Q: How does a binder grip a largely helical surface where greasy leucine and valine side chains lie among charged glutamates and arginines? That is the problem posed by a putative zinc-finger domain-containing protein from Actinomycetes, and the binder is a nanobody.

The target sequence: MISCSEAVDRLWAYLDASIGGAERQAVEEHLALCLRCCGELEFAVELRRFLAASGREEIPPDVLARLRTALEGLGP

The starting nanobody: QVQLQESGGGLVQAGGSLRLSCAASGRSAIIYRAGWYRQAPGKEREFVATIFIGGRTDYADSVKGRFTISRDNAKNTVYLQMNSLKPEDTAVYYCAAELIGEGGYYPNPNGEYDYWGQGTQVTVSS

Predicted complex (target, then binder):
């Protein structure tokens, strides 16, 4: 089973379908059991939804601040 | 290739309870957001409840306190527990879902659901 850190690192690629096979399955198995990572996925999806609805490539300052906070929590 | 299958409908006396299930099947599909809608004869389809992958929920005022939406992510299944049923709850109940599949996730601009089930009949006798 992959870790929460490994799952979070792959969520954007998972949503873009840029991972597949065993790697995609490992993320899905983690999401089936981990509410924190489901919450992280929901945040990522809602960000993508906001960008699609706006028709803009710019990220609103408040969304960007939330994203920066999430990225700092992941570490280098 | 993804299918939503509702189950659990039937005939029940007023004051009774039913539990509806909605299972997503097909290739590698995870329910991001699911909802229950209902349509009584001669009426427009109306919102009942919704749930997101992270557990956030919302309900129509007419069912709040009586119905509970929940999900089991391991089973890729969504449930609607309907308590204190009234004859006014008689309708065909539809499951709708926004999924993440093998092709990824691209949100619908208007918040529309990707898939709808065929519906399950709920009949509440007085």
């Amino acid at each position: 089973m992959i870790s929460c850190s490994e799952a979070v690192d792959r969520l954007w690629a998972y949503l873009d379908a840029s991972i597949g096979g065993a790697e995609r399955q490992a993320v899905e198995e983690h999401l089936a059991l981990c509410l924190r990572c489901c919450g992280e996925l929901e945040f990522a999806v809602e960000l993508r939804r906001f960008l699609a609805a706006s028709g803009r490539e710019e990220i609103p300052p408040d969304v960007l601040a939330r994203l920066r906070t999430a990225l700092e929590g992941l570490g280098p | 290739q993804v299918q939503l299958q509702e189950s659990g409908g039937g005939l029940v006396q007023a004051g009774g309870s039913l539990r509806l299930s909605c299972a997503a099947s097909g290739r590698s599909a995870i329910i991001y957001r699911a909802g229950w809608y209902r349509q009584a004869p001669g009426k427009e389809r109306e919102f009942v409840a919704t749930i997101f992958i992270g557990g956030r929920t919302d309900y129509a005022d007419s069912v709040k306190g009586r119905f509970t939406i929940s999900r089991d992510n391991a089973k890729n299944t969504v449930y609607l527990q309907m308590n204190s049923l009234k004859p006014e709850d008689t309708a065909v109940y539809y499951c709708a879902a926004e999924l993440i599949g093998e092709g990824g996730y691209y949100p619908n601009p208007n918040g529309e659901y990707d898939y709808w089930g065929q519906g399950t009949q709920v009949t509440v006798s007085s």

A: It has to cover the nonpolar patches while giving partners to the charges it shields from water. All structures and binding outcomes here are computed predictions, not experimental findings. Numbering runs sequentially along each chain, with no antibody scheme. Each mutant is compared with the parent sequence, meaning the best design so far.

Q: What does G101D do to complex formation?

A: It is predicted to leave it about unaffected, so the parent sequence stays. This CDR3 position hydrogen bonds to the target's R24 through its backbone, and aspartate keeps that bond without adding a salt bridge.

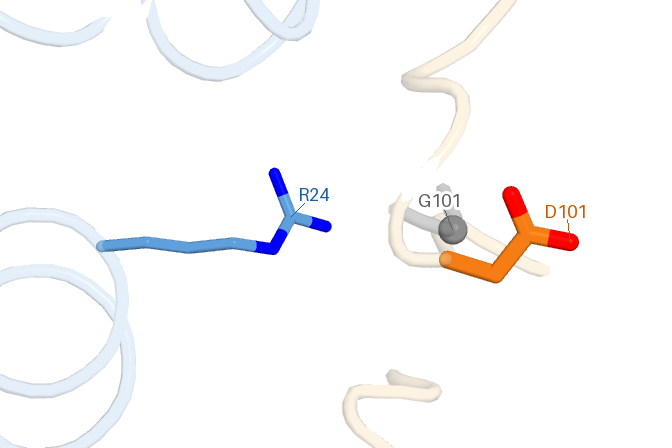
G101D beside the target's R24, with the old side chain in gray, the new one in orange and target residues in blue. The close-ups each come from a single predicted structure, whose polar contacts are dashed; the text follows the consensus of the predictions, so the two can differ.

Q: Suppose S28T, F52K and N108G were present. Would this be a poorer binder?

A: Yes, a far poorer one in the predictions, with no reliable bound arrangement. In the parent sequence, F52 in CDR2 rests against the target's E42, while S28 in CDR1 and N108 in CDR3 only graze the surface. Losing the ring is a plausible cause, but this mutant cannot separate the three.

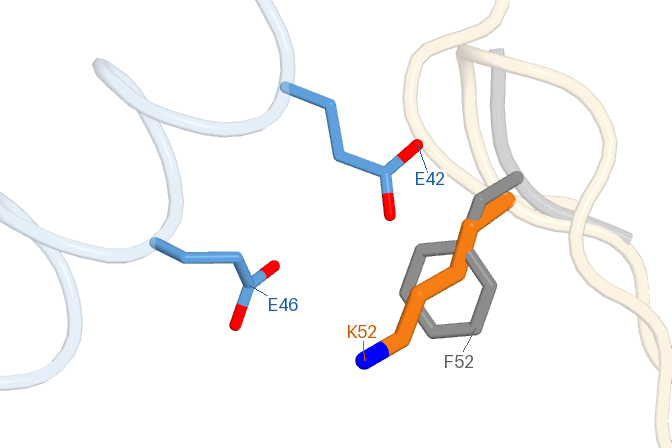
F52K overlaid on the parent's pose, with the target's E42 and E46.

Q: Is G101L an upgrade?

A: Yes, a predicted upgrade, and it enters the parent sequence. Leucine makes the same backbone hydrogen bond to the target's R24 as glycine, so the contacts don't explain the gain.

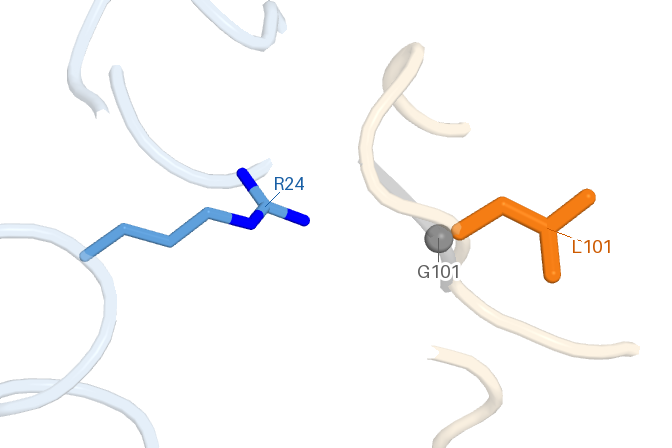
G101L beside the target's R24.

Q: What happens when the binder carries F52R, I53L and L101E?

A: Predicted binding deteriorates. In CDR2, R52 forms salt bridges with the target's E42 and E46, where phenylalanine simply packed, but also brings positive charge near the target's R49. L53 keeps the target's C38 and trades E42 for L41. E101 retains the backbone bond, and the binder's I30 and I100 gain packing. Repulsion or the cost of burying charge may outweigh those additions.

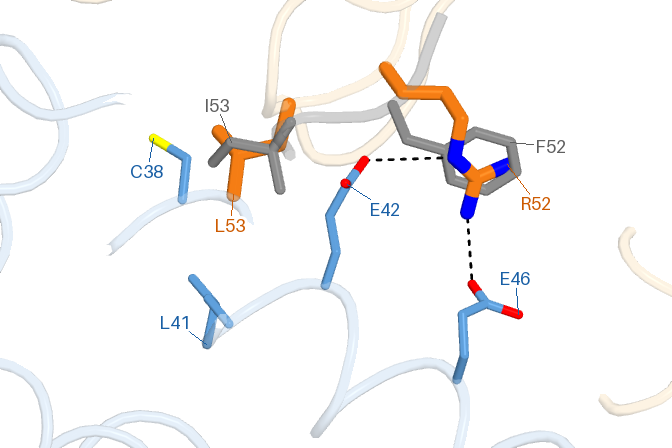
I53L and F52R with the target's C38, L41, E42 and E46.

Q: If N108Y is introduced, what happens to binding?

A: It is expected to decrease sharply. In the current parent sequence, N108 has a backbone hydrogen bond to the target's R49, and with tyrosine no dependable complex emerges. Since tyrosine has the same backbone atoms, the trouble may lie in loop shape or room for the ring.

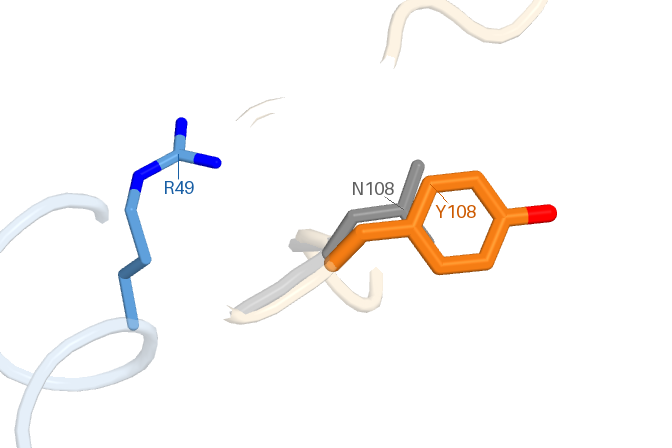
N108Y beside the target's R49.

Q: How do F52K, P107G and N110G together affect complex formation?

A: It is predicted to be strongly disfavoured, and the binder's placement becomes uncertain. The parent's P107, in CDR3, lies against the target's V45, R48 and R49, F52 covers the target's E42 and E46, and N110 has no stable contact. Two glycines could loosen CDR3 just as CDR2 loses its ring.

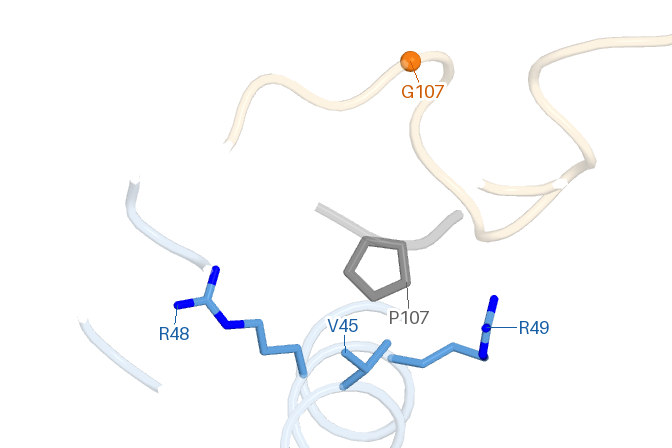
P107G overlaid on the parent's pose, with the target's V45, R48 and R49.

Q: Would F52H with P107Y make a poorer binder?

A: Yes, a much poorer one is predicted, without a trustworthy pose. The same two packing sites change: histidine is more polar than phenylalanine, and tyrosine is bulkier than proline and lacks its backbone constraint. Either could be responsible.

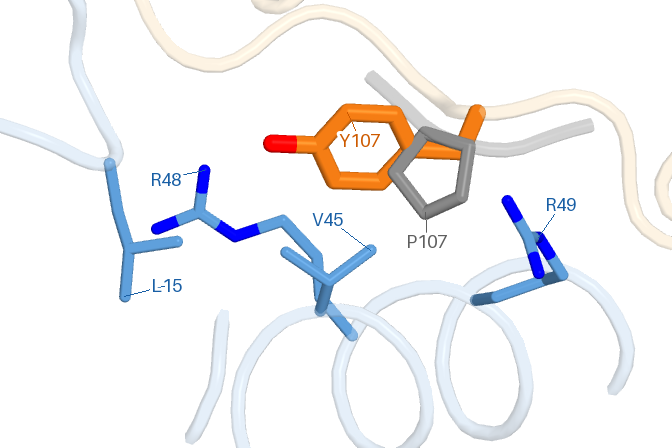
P107Y with the target's L15, V45, R48 and R49.

Q: Is Y32L with P109I an upgrade?

A: No, a predicted downgrade. Y32 in CDR1 lies against the target's E42 and V45, and hydrogen bonds to E46 and the backbone of E42. Leucine touches the target's L41 and V45 but has no hydroxyl for those bonds. In CDR3, I109 gives up proline's contact with the target's A52 and A53. The binder's P107 also leaves the target's V45, and N108 loses its backbone bond, suggesting that the loop shifts.

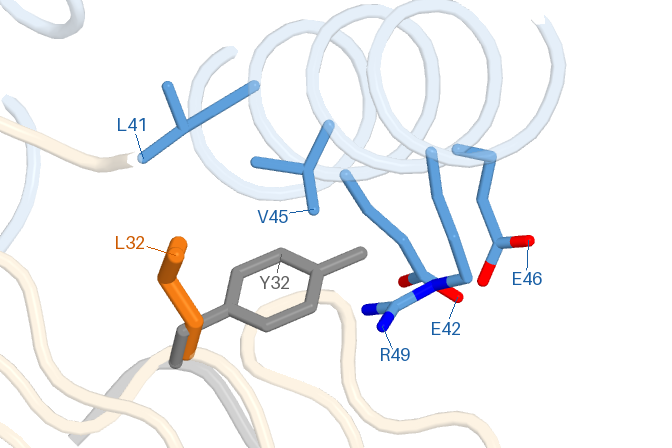
Y32L with the target's L41, E42, V45, E46 and R49.

Q: What happens when the binder carries only P107D?

A: Modelled binding deteriorates severely, leaving no well-defined complex. Aspartate might seem a natural partner for the target's R48 and R49, but proline packs against both and against V45. By inference, its compact, rigid ring matters more than opposite charge, which also fits the glycine and tyrosine mutants.

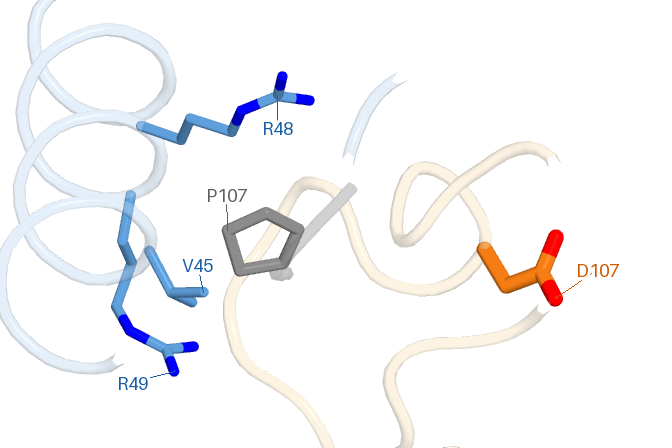
P107D overlaid on the parent's pose, with the target's V45, R48 and R49.

Q: If S28H, G55F and G103E go in, what happens to binding?

A: Predicted binding increases, and all three join the parent sequence. Where S28 has no lasting contact, H28 leans on the target's E28 and hydrogen bonds to it. In CDR2, G55 only skims the target's E42, whereas F55 reaches the target's L35, a natural hydrophobic pairing. E103 in CDR3 remains peripheral, brushing the target's D16 and A17. The first two offer the likelier explanation, though neither is isolated here.

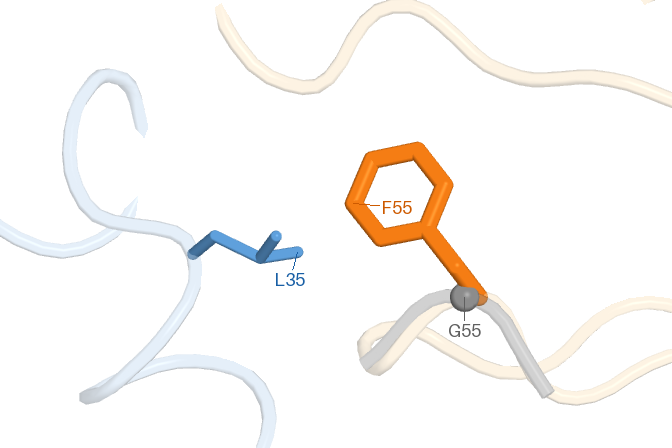
G55F beside the target's L35.

Q: What do Y105H and Y106K do to complex formation?

A: It is predicted to be favoured, and both CDR3 mutations are carried forward. H105 preserves tyrosine's contacts: backbone hydrogen bonds with the target's L15 and R48, and packing against V45. K106 exchanges packing against the target's R48 for a salt bridge with E58, in a target loop. That charge pair may supply the gain, but the mutations come together.

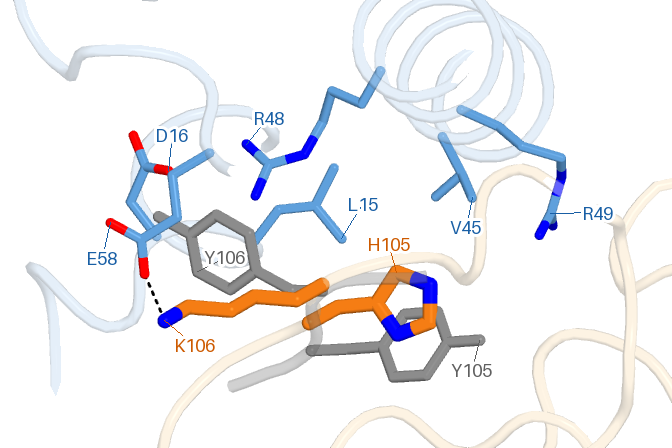
Y105H and Y106K with the target's L15, D16, V45, R48, R49 and E58.

Q: Suppose F52K and H105Y were present. Would the binder be poorer?

A: Yes, far poorer by prediction. K52 still touches the target's E42 and adds a salt bridge to E46, while Y105 hydrogen bonds to the target's R49 in place of the backbone bond to R48. Elsewhere, the binder's H28 loses packing against the target's E28, Y32 its bond to the target's E42 backbone, and P107 its contact with the target's R48. The new salt bridge seems not to compensate for a disturbed fit.

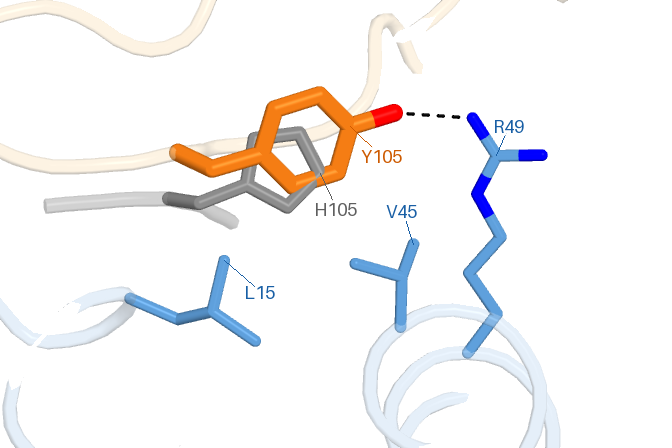
H105Y with the target's L15, V45 and R49.

Q: Is F52K alone an upgrade?

A: No, a large predicted downgrade, with no credible docking. This mutation is therefore damaging by itself. Although the target's E42 is acidic, it appears to be better served here by a broad nonpolar ring against its side chain than by a flexible cation.

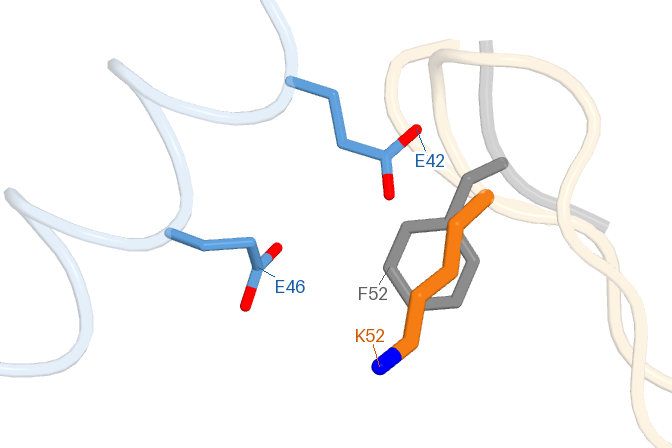
F52K overlaid on the parent's pose, with the target's E42 and E46.

Q: What happens when the binder carries both F52K and G54A?

A: Computed binding deteriorates greatly, and the pose is again unresolved. The parent's G54 hydrogen bonds through its backbone to the target's E42. A methyl group might crowd that approach, but F52K already suffices for such a loss, so alanine's effect is unknown.

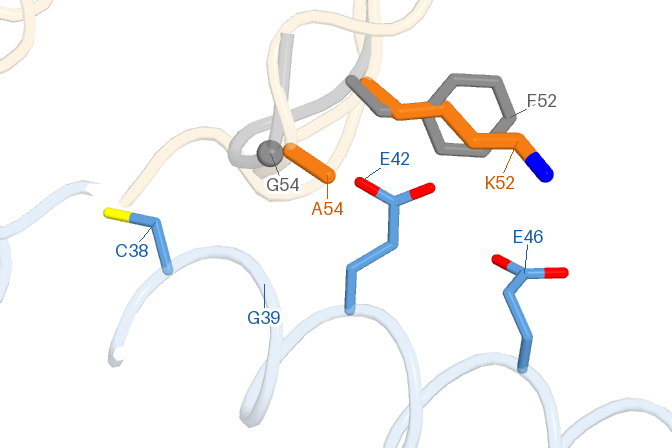
G54A and F52K overlaid on the parent's pose, with the target's C38, G39, E42 and E46.

Q: If F55G, K106L and N108G are introduced, how does binding respond?

A: It is expected to decrease steeply. G55 loses the ring's contact with the target's L35, L106 cannot form the salt bridge to the target's E58, and G108 loses the backbone bond to the target's R49. The binder's P109 also leaves the target's A52 and A53, although I100 gains the target's L41. No single mutation can be blamed.

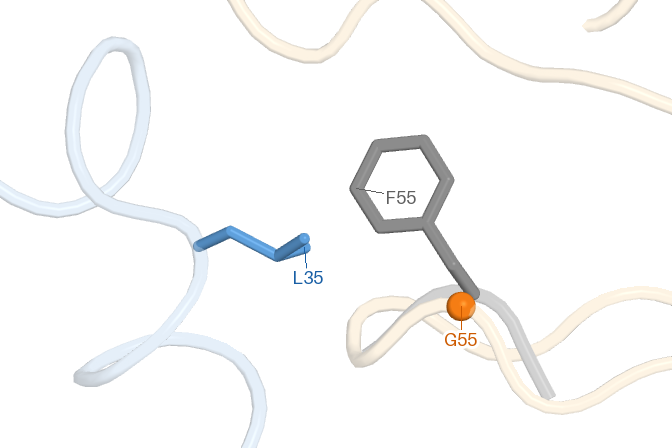
F55G beside the target's L35.

Q: What is the outlook for complex formation with I30L, G54L and E98R?

A: It is predicted to be heavily disfavoured, with no clear binding mode. In the parent sequence, I30 in CDR1 rests on the target's E28, G54 bonds to the target's E42, and E98 in CDR3 pairs with the target's R49. Arginine could turn that attraction into repulsion, and leucine may not fit where glycine does, but both explanations are inferences.

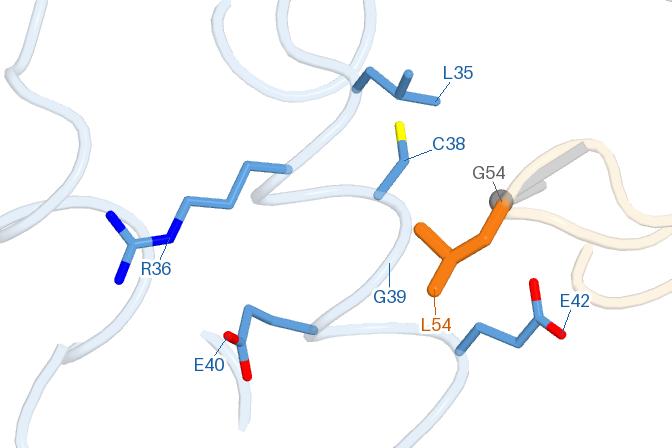
G54L overlaid on the parent's pose, with the target's L35, R36, C38, G39, E40 and E42.

Q: Would H28Y make a poorer binder?

A: Yes, a poorer one in the predictions. Tyrosine loses histidine's hydrogen bond and packing with the target's E28 and merely grazes the target's R24. The smaller ring probably places its donor at a better distance from the glutamate.

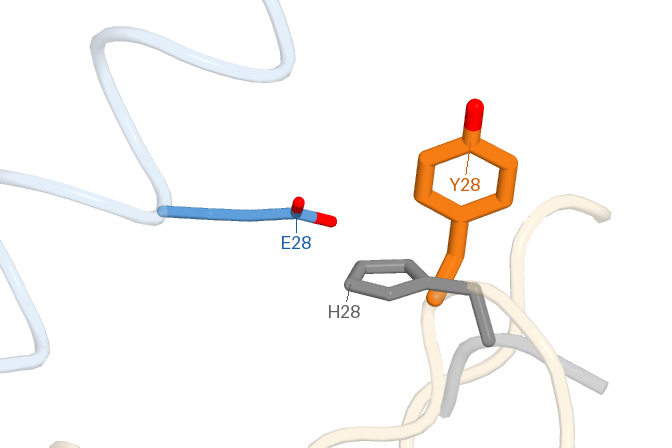
H28Y beside the target's E28.

Q: Is F52H with F55Y an upgrade?

A: No, a major predicted downgrade. H52 stays against the target's E42 and adds a hydrogen bond, while Y55 moves from the target's L35 to A32. The binder's H105 gains packing on the target's L15, but H28 loses its hold on the target's E28 and Y32 its bond to the target's E42 backbone. The more polar rings may seat the binder differently.

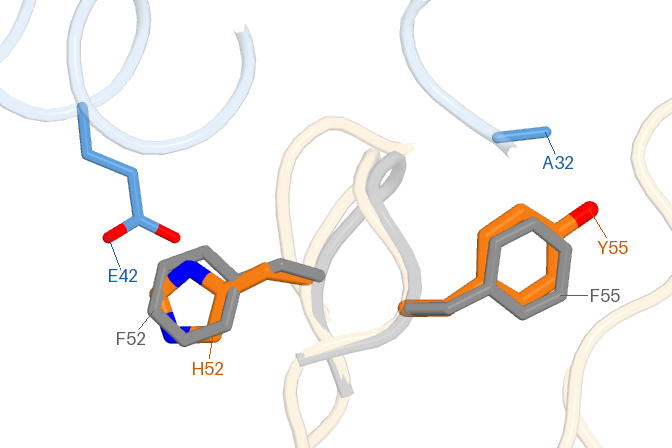
F52H and F55Y with the target's A32 and E42, the parent overlaid on the mutant's pose.

Q: What happens when the binder carries R33G and P107T?

A: Predicted binding deteriorates badly, with no settled pose. Removing R33 from CDR1 should relieve a like-charge encounter with the target's R49, but threonine replaces the proline lying on the target's R48 and R49. The result fits the other P107 mutants, though R33G is never seen alone.

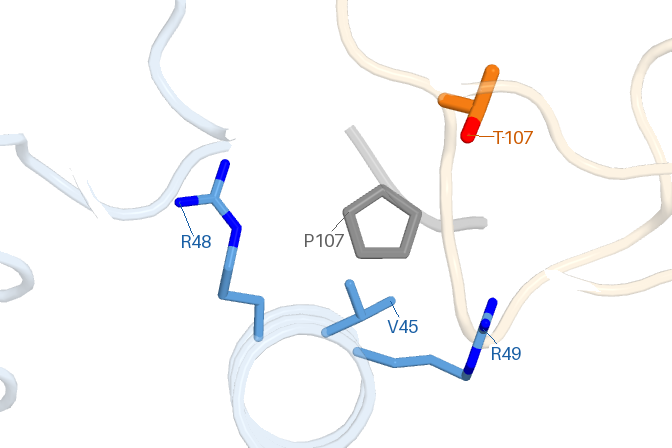
P107T overlaid on the parent's pose, with the target's V45, R48 and R49.

Q: Which design comes out best overall?

A: The one carrying S28H, G55F, G101L, G103E, Y105H and Y106K. It is predicted to bind far better than the starting nanobody, and its interface is modelled with confidence.

Its sequence: QVQLQESGGGLVQAGGSLRLSCAASGRHAIIYRAGWYRQAPGKEREFVATIFIGFRTDYADSVKGRFTISRDNAKNTVYLQMNSLKPEDTAVYYCAAELILEEGHKPNPNGEYDYWGQGTQVTVSS

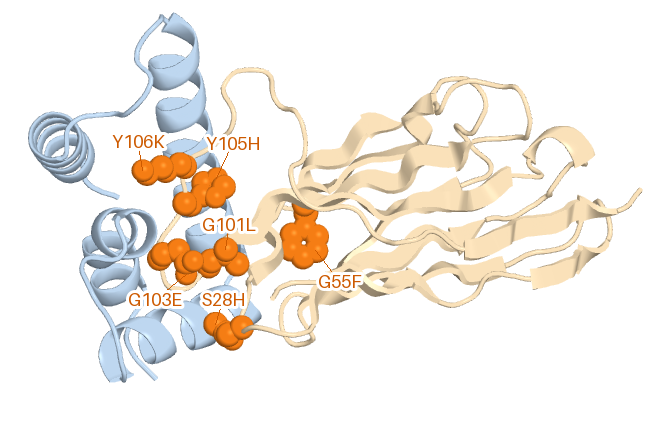
The whole final complex, with the target pale blue, the binder pale orange and side chains that differ from the start as orange spheres.

Q: So what does this target want from a binder?

A: The predictions favour close packing even against its charged residues. Single mutations give the clearest support to a nonpolar aromatic ring at binder position 52, proline at 107, asparagine over tyrosine at 108, histidine over tyrosine at 28, and leucine over glycine at 101.

Evidence from combined mutations is less certain. It favours the binder's Y32 for packing and hydrogen bonds around the target's E42 and E46, F55 against the target's L35, and P109 against the target's A52 and A53. The best model also keeps the binder's G54 close to the target and pairs its R56, E98 and K106 with the target's E42, R49 and E58, respectively.

The predictions disfavour trading the binder's F52 or P107 for a charge just because an opposite charge is nearby. They lean toward keeping those rings and adding contacts around them.